Scientist: A methionine sits among glutamates on a helix of our target, a bacterial response regulatory domain-containing protein. What does that surface want from a nanobody?

The target sequence is: MAGKRVLIIDDDPDLVEAVSMLLETEGMEPLAAYGGIEGLEKARQESPDLIVLDVMMEDKDGFAVAKEVSKDQALRDIPVIMLTAVADHAMDSSYAPHSAIKSLEVDEWFDKPVDPAALVKRIKELVG

The starting nanobody is: QVQLVESGGGVVQPGRSLRLSCAASGFTDDNYPMGWYRQAPGKQRELVARILPGDSPINYADSVKGRFTISRDNSKNTMYLQMNSLKPEDTAVYYCAALNLLSVPGAQLHWGQGTQVTVSS

The two are predicted to dock like this:
């Protein structure tokens, strides 16, 4: 289990540090990126075992990043967990139907603020 | 209520040593990770070192390896940073941080107010 490398892509540096500390207590190695463009570059450079990916980023949002990951032959097998705002539970609207979100090739979705036990459990399931 | 208080900063000459302390209060146990961070003028905050609950130092920044030592006394809920062979580029505000896993909803990262370290002749 030790040595699994998890890339966190989020433009909130406090969230990146909190998740990084959480991963380290579980014996995993955090990698950090503070935007969607940096995140894609680091994913290609580092080949992480899993990506934790924020949706709302200024330079390139998480949906765009996830789509690029799914298309890139070097990256498309890396599990992706998306982090999203609470408003996600209202996604029954006709504009953003539930099925359109599920068409993204991502492995899990979590609402912020993130439940640390649930996040760790899912990461271990996906990398293990 | 969780609080972190740094102390031990000051103005020192290059080559000298300082020891920083971070007193933690408001946690219900000692099973939480901690870390030292610093922010130099005009730069983003950077990690100096982290320490896991089992008193296991990890992730020293390359610029401080061999000179700084992170440690922790769980009986006092206090983390330390021993800074030896100080250089002008170590000048920064030093912050401690701790992750409170017992807060709901989700994990909560707590920061101290910071302590200034200035290394100059």
């Amino acid at each position: 289990m030790a040595g699994k490398r998890v890339l966190i892509i989020d433009d909130d540096p406090d969230l990146v540090e909190a998740v990084s500390m959480l991963l380290e207590t579980e014996g995993m190695e955090p990698l950090a990126a503070y935007g969607g463009i940096e995140g894609l570059e680091k994913a290609r450079q580092e080949s992480p075992d899993l990506i934790v990916l924020d949706v709302m980023m200024e330079d390139k949002d998480g949906f765009a990043v996830a789509k690029e990951v799914s298309k890139d032959q070097a990256l498309r097998d890396i599990p992706v967990i998306m982090l999203t705002a609470v408003a996600d539970h209202a996604m029954d609207s006709s504009y953003a139907p539930h099925s359109a979100i599920k068409s993204l090739e991502v492995d899990e979705w979590f609402d912020k603020p993130v439940d640390p036990a649930a996040l760790v459990k899912r990461i271990k399931e996906l990398v293990g | 209520q969780v609080q972190l208080v740094e102390s031990g900063g000051g103005v020192v000459q290059p080559g000298r040593s300082l020891r920083l302390s971070c007193a933690a209060s408001g946690f219900t146990d000692d099973n939480y990770p901690m870390g030292w961070y610093r922010q130099a003028p005009g730069k983003q905050r950077e990690l100096v070192a982290r320490i896991l609950p089992g008193d296991s130092p990890i992730n020293y920044a390359d610029s401080v390896k061999g000179r700084f030592t992170i440690s922790r006394d769980n009986s006092k809920n206090t983390m330390y940073l021993q800074m030896n062979s100080l250089k002008p580029e170590d000048t920064a505000v030093y912050y401690c941080a701790a992750l409170n896993l017992l807060s709901v909803p989700g994990a909560q990262l707590h920061w101290g107010q910071g302590t200034q370290v200035t290394v100059s002749s």

Colleague: Every structure and binding effect here comes from computation, not measurement. Numbering runs sequentially along each chain, without an antibody scheme, and residues are the nanobody's unless we assign them to the target.

Scientist: The starting design has no reliable placement on the target, so its contacts are unknown. Is I58V/N59S/G106I, spanning CDR2 and CDR3, predicted to improve on it?

Colleague: No, they are roughly equal, and the start remains the current lead. Ile106 rests against target Val114, Ser59 grazes target Glu24, and Val58 finds no lasting partner.

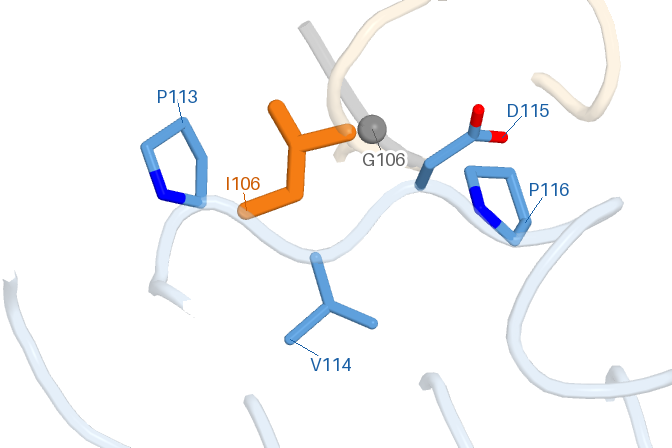
G106I is shown near target Pro113, Val114, Asp115 and Pro116, with the old residue gray, the new one orange and the target blue. Here and below, any dashes link polar atoms that lie close in one sampled model; only those that persist from model to model count as bonds in the text.

Scientist: Does P33V/L109R, in CDR1 and CDR3, impair predicted binding?

Colleague: Yes, it does. This variant cannot be placed reliably either, so contacts offer no explanation, and neither mutation can be singled out.

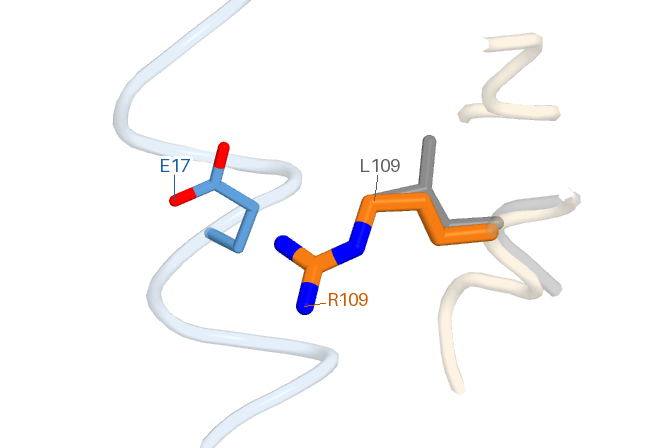
L109R is shown near target Glu17, with the old binder laid onto the new pose.

Scientist: Would N59S/L109Y make the binder better?

Colleague: Probably not; it looks worse, and its position stays uncertain. Both variants replacing Leu109 fall behind, which may indicate a preference for leucine, though each carries another mutation.

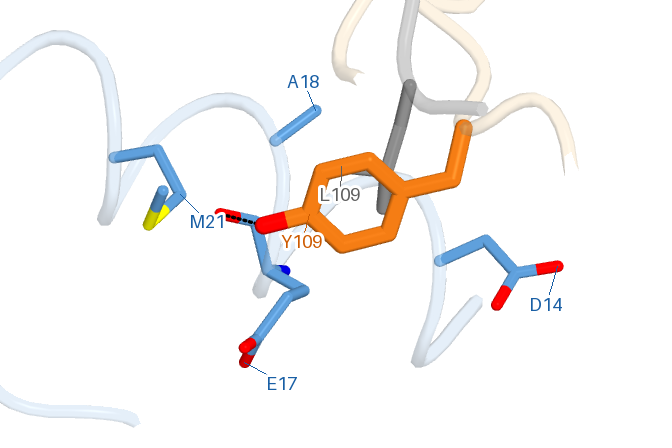
L109Y is shown with target Asp14, Glu17, Ala18 and Met21.

Scientist: Is P33L alone predicted to improve on the current lead?

Colleague: No, it is a step backward, again without a trustworthy pose. Proline restricts the backbone, so it may hold CDR1 in a shape that leucine and valine do not.

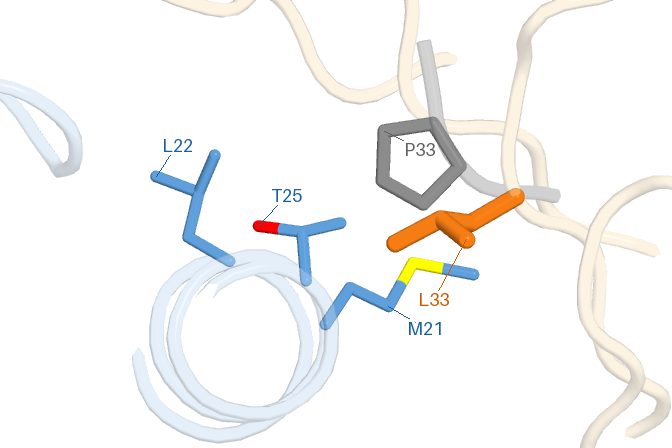
P33L is shown with target Met21, Leu22 and Thr25.

Scientist: V104E puts an acid in place of a hydrophobic CDR3 side chain. Does it impair binding?

Colleague: No, it improves predicted binding and becomes the current lead. Glu104 makes no consistent target contact, so the reason is unclear. Perhaps glutamate suits an exposed loop position better than valine.

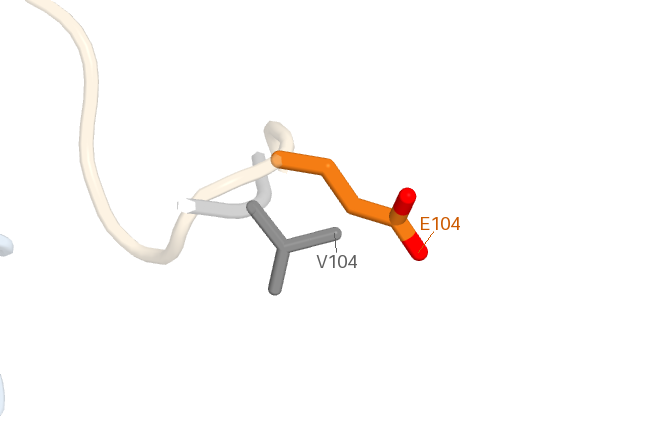
V104E is shown with no target residue close enough to draw.

Scientist: In this lead, Ile58 lies against target Glu24, and Pro105 brushes target Asp115. Would I58S/P105L make the binder better?

Colleague: Probably not; it looks unchanged, so the lead stays. Ser58 hydrogen-bonds to target Glu24 and Leu105 grazes target Pro113, while Pro33 and Leu52 lose their packing against target Thr25. Gains and losses may cancel.

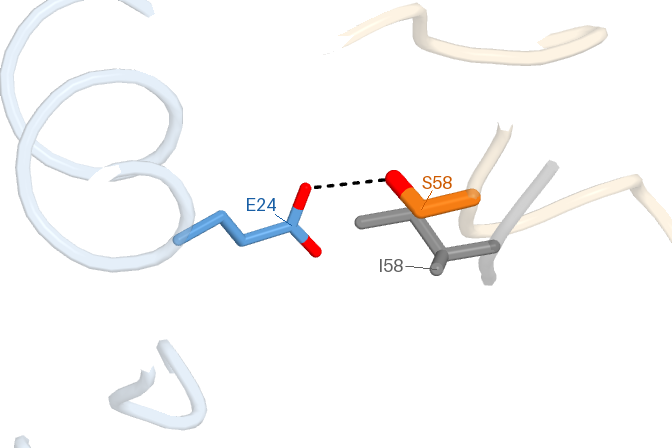
I58S is shown beside target Glu24.

Scientist: Met34 lightly touches target Met21, Leu52 sits against target Glu24 and Thr25, and Gly106 skims target Asp115. Is M34W/L52K/G106N predicted to be an improvement?

Colleague: No, it is a large step backward, and the nanobody no longer has a reliable placement. Tryptophan might crowd a position that usually points into the fold, or lysine might spoil the leucine's packing, but the effects cannot be separated.

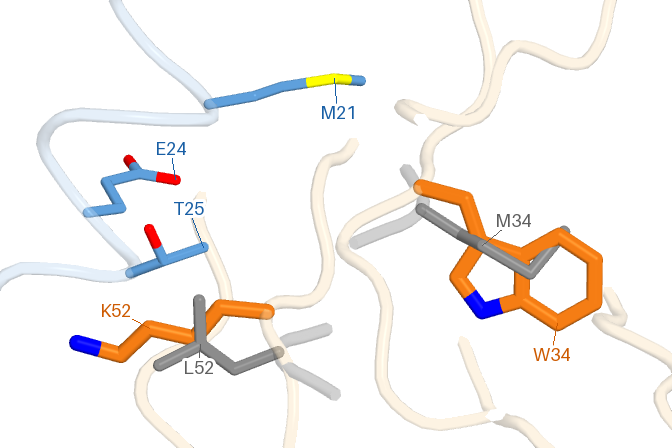
L52K and M34W are shown with target Met21, Glu24 and Thr25.

Scientist: Pro105 and Gly106 only brush target Asp115, and Gln108 has no regular partner. Does P105L/G106S/Q108R impair binding?

Colleague: No, predicted binding improves greatly, making this the current lead. Leu105 packs against target Ala118 and Lys121. Ser106 and the backbone of Ala107 hydrogen-bond to target Asp115, which Arg108 just reaches. Replacing proline and glycine plausibly reshapes the loop to present hydrogen-bond donors to that carboxylate. P105L brings no net gain alongside I58S, so its value may depend on its neighbours.

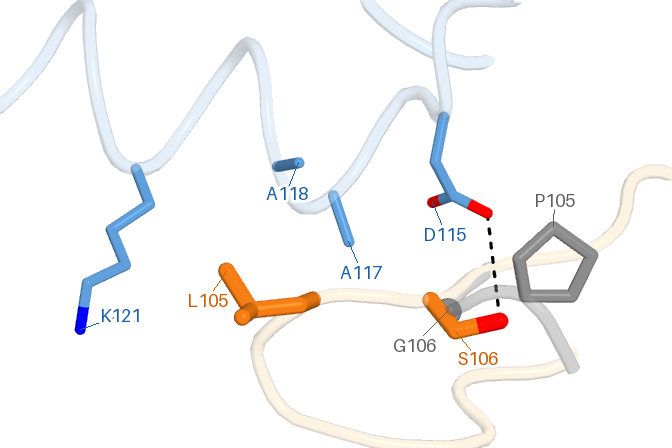
P105L and G106S are shown with target Asp115, Ala117, Ala118 and Lys121, with the old binder laid onto the new pose.

Scientist: Glu104 now forms a salt bridge with target Lys121, and Leu105 contacts that lysine and target Ala118. Would E104D/L105Y make the binder better?

Colleague: Probably not; it looks far worse. Asp104 has no lasting contact, and Tyr105 lies against target Ala117 instead. The hydrogen bonds to target Asp115 disappear, as does Pro53's packing against target Thr25. A shorter acid and a bulkier ring may together pull the loop out of place.

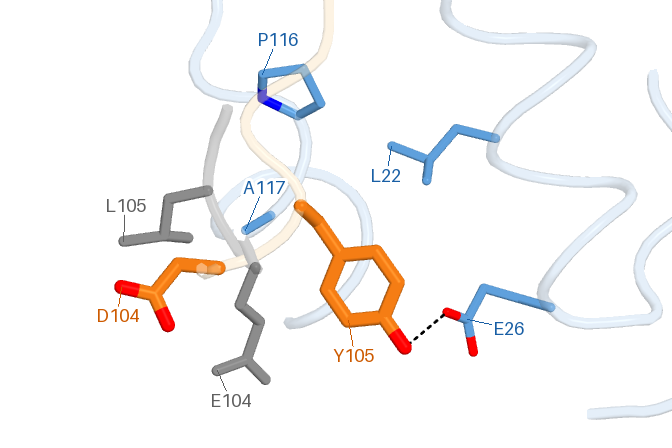
L105Y and E104D are shown with target Leu22, Glu26, Pro116 and Ala117, with the old binder laid onto the new pose.

Scientist: Ile58 still rests against target Glu24, and Leu101 against target Leu22. Is I58S/L101I predicted to improve on the current lead?

Colleague: Yes, it is an improvement, and both mutations carry forward. Ser58 hydrogen-bonds to target Glu24 and Ile101 keeps the contact with target Leu22, although Leu105 stops packing against target Lys121. A hydroxyl suits a carboxylate, but the earlier I58S variant only ties its lead, so serine cannot take sole credit.

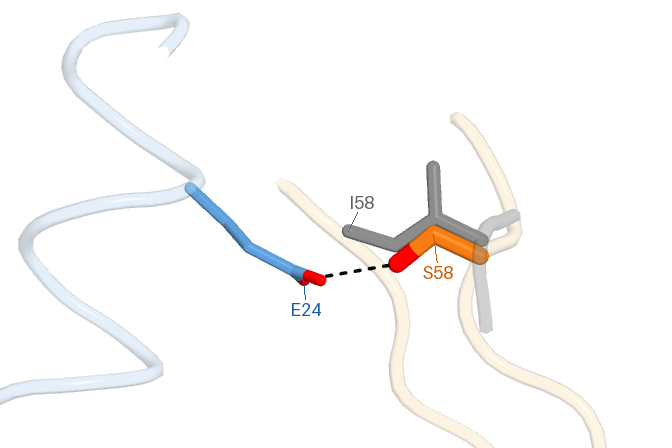
I58S is shown with target Glu24.

Scientist: Asp29 and Tyr32 in CDR1 and Asp55 in CDR2 have no stable target contacts. Does D29F/Y32A/D55G impair binding?

Colleague: No, it improves predicted binding and becomes the current lead. The new residues make no stable contacts either, but Pro33 and Leu52 gain packing against target Thr25, and Ser58 against target Glu24. The benefit seems indirect: the loops may settle differently, or shedding negative charge may ease the approach to an acidic helix.

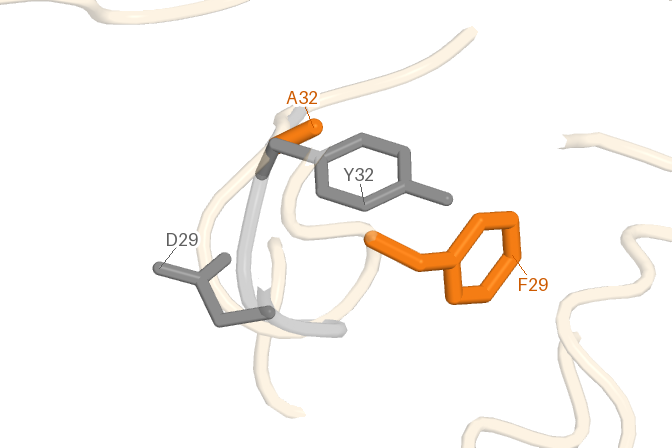
D29F and Y32A are shown with the old binder laid onto the new pose and no target residue near enough to draw.

Scientist: Leu52 nestles against target Glu24 and Thr25, while Glu104 lies along target Lys121 and forms a salt bridge with it. Would L52Q/E104V make the binder better?

Colleague: Probably not; it looks far worse. Gln52 only grazes target Glu24, and Val104 has no steady partner. Ser106 gains packing against target Pro113, but Ile101, Leu105 and Ala107 lose their respective contacts with target Leu22, Ala118 and Asp115. Valine cannot pair with a charge and glutamine is more polar than leucine, so both loops may lose an anchor.

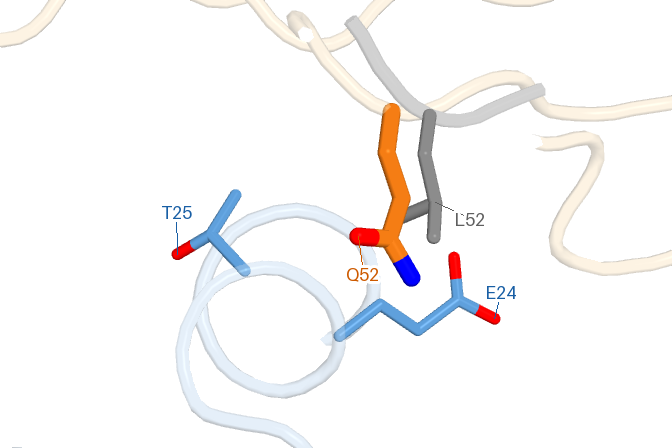
L52Q is shown with target Glu24 and Thr25.

Scientist: Asp30 in CDR1 makes no lasting target contact. Is D30S predicted to be an improvement?

Colleague: No, it is roughly equal, and the lead stays. Ser30 is just as uninvolved, so removing negative charge apparently does not help everywhere.

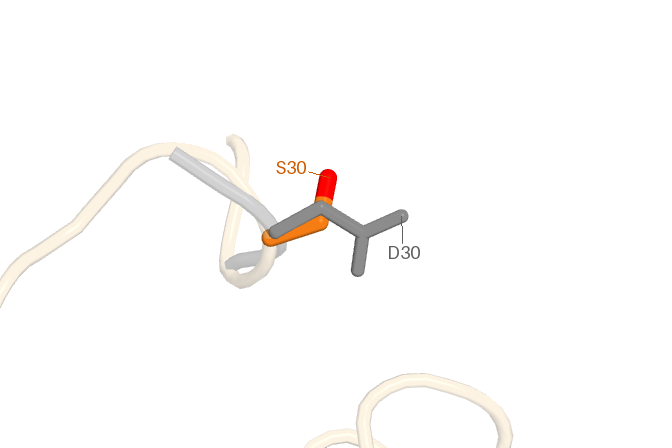
D30S is shown with no target residue close enough to draw.

Scientist: Gly54 in CDR2 also lacks a regular partner. Does G54D impair binding?

Colleague: No, predicted binding is left intact, though the mutation is not kept. Asp54 does not engage the target, which may be why the charge is tolerated.

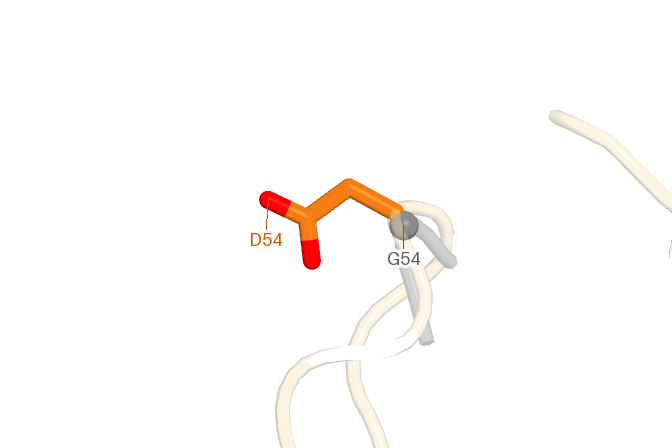
G54D is shown with no target residue within drawing range.

Scientist: Ser58 touches and hydrogen-bonds to target Glu24, Glu104 pairs with target Lys121, and Leu105 rests on target Ala118. Would S58T/E104P/L105P make the binder better?

Colleague: Probably not; it looks worse. Thr58 preserves serine's contacts, but Pro104 has no steady partner and Pro105 merely brushes target Asp115. Pro53, Ile101 and Ala107 lose their respective contacts with target Thr25, Leu22 and Asp115. The prolines are the likelier cause, since they replace interacting side chains and constrain CDR3.

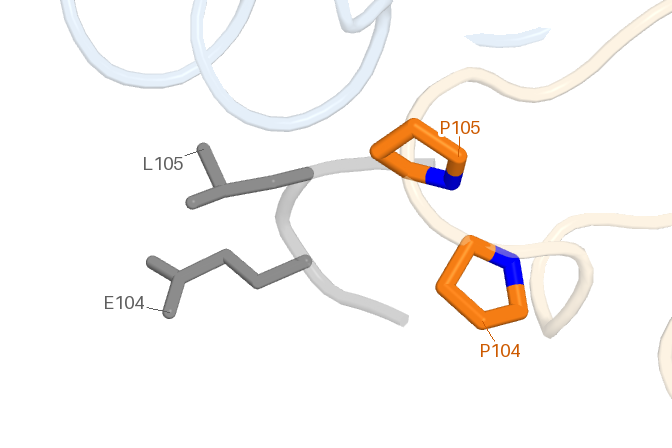
L105P and E104P are shown with the old binder laid onto the new pose and no target residue near enough to draw.

Scientist: Ala97, at the base of CDR3, just reaches target Met21, and Leu105 contacts target Ala118. Is A97R/L105Q predicted to improve on the current lead?

Colleague: No, it is a large step backward. Arg97 forms a salt bridge with target Asp14, while Gln105 only skims target Asp115, Ala117, Ala118 and Lys121. Tyr37 and Leu109 stop packing against target Met21, and Arg50 against target Glu24. The new charge pair seems unable to repay that lost packing.

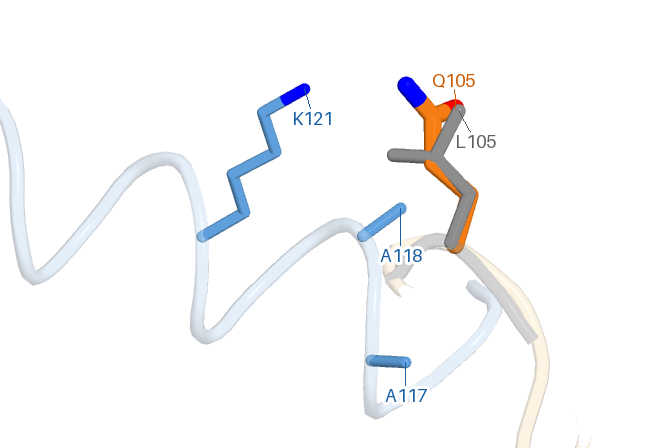
L105Q is shown with target Ala117, Ala118 and Lys121.

Scientist: In the current lead, Ser106 only lightly touches target Asp115 and Ala117. Does S106T impair binding?

Colleague: Yes, predicted binding is impaired. Thr106 grazes target Pro113, Val114 and Pro116. Leu105 loses its packing against target Ala118, and Ala107 its backbone hydrogen bond to target Asp115. Threonine keeps the hydroxyl, so its extra methyl group probably displaces the loop.

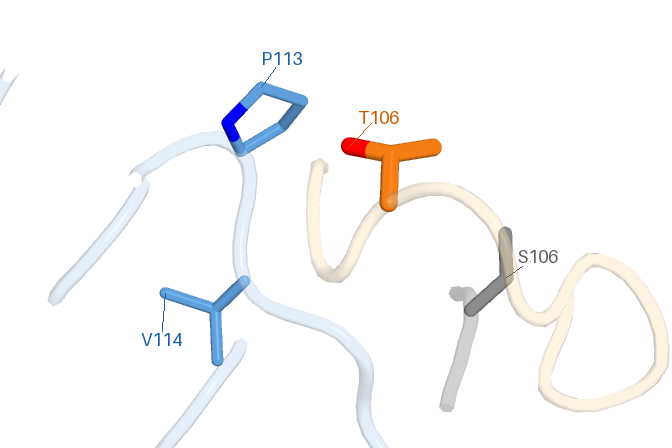
S106T is shown with target Pro113 and Val114, with the old binder laid onto the new pose.

Scientist: Ser58 hydrogen-bonds to target Glu24, Ala97 brushes target Met21, and Ser106 skims target Asp115 and Ala117. Would S58H/A97D/S106V make the binder better?

Colleague: Probably not; it looks far worse, with no dependable pose to explain why. Extra bulk at 58, an acid near the acidic helix and branching at 106 could each contribute.

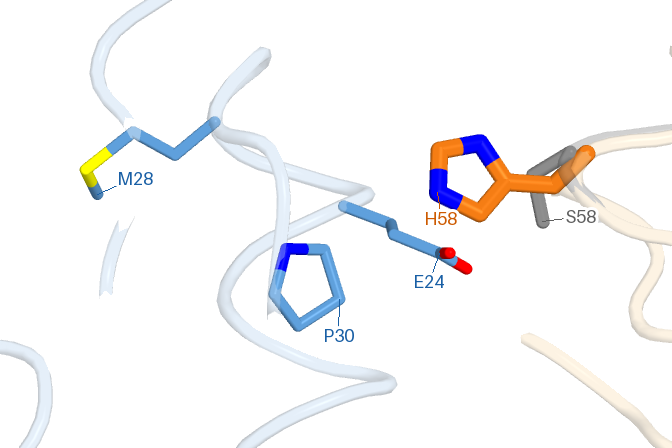
S58H is shown with target Glu24, Met28 and Pro30, with the variant laid onto the earlier design's pose.

Scientist: Which design comes out best overall?

Colleague: The one carrying D29F/Y32A/D55G/I58S/L101I/V104E/P105L/G106S/Q108R. It is predicted to be far better than the start, with a confidently modelled interface.

Its sequence is: QVQLVESGGGVVQPGRSLRLSCAASGFTFDNAPMGWYRQAPGKQRELVARILPGGSPSNYADSVKGRFTISRDNSKNTMYLQMNSLKPEDTAVYYCAALNILSELSARLHWGQGTQVTVSS

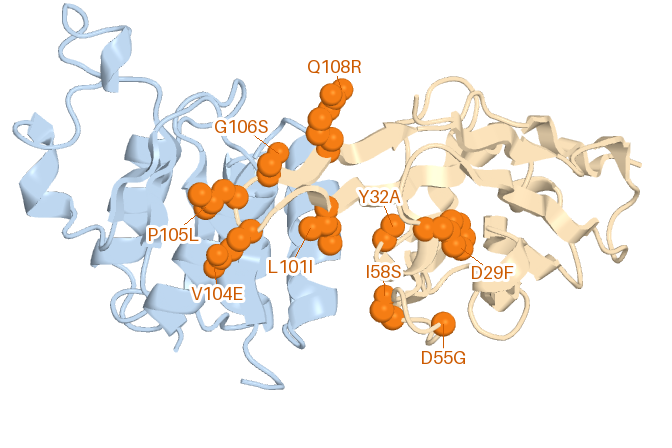
The whole final complex is shown with the target pale blue, the binder pale orange and the side chains that differ from the start as orange spheres.

Scientist: So what does this target want from a binder?

Colleague: The predictions favor hydrophobic cover around target Met21, supplied by Pro33, Tyr37, Leu99 and Leu109. Ile101 extends it to target Leu22, and Leu52 and Pro53 to target Thr25. The surrounding acids take polar partners: framework Trp111 and Tyr37 hydrogen-bond to target Asp14 and Glu17 respectively, Arg50 forms salt bridges with target Glu17 and Glu24, and a small hydroxyl at 58 meets target Glu24. Several of these positions are never varied, so their roles rest on the modelled structure alone.

In CDR3, the predictions favor glutamate at 104 for target Lys121, leucine at 105 for target Ala118, and serine at 106, which seems to let the Ala107 backbone reach target Asp115. They disfavor leucine at 33 and threonine at 106. With less certainty, because the mutations come in combinations, they also argue against polar replacements for Leu52, charges at 97, a shorter acid at 104, prolines at 104 and 105, and replacing Leu109.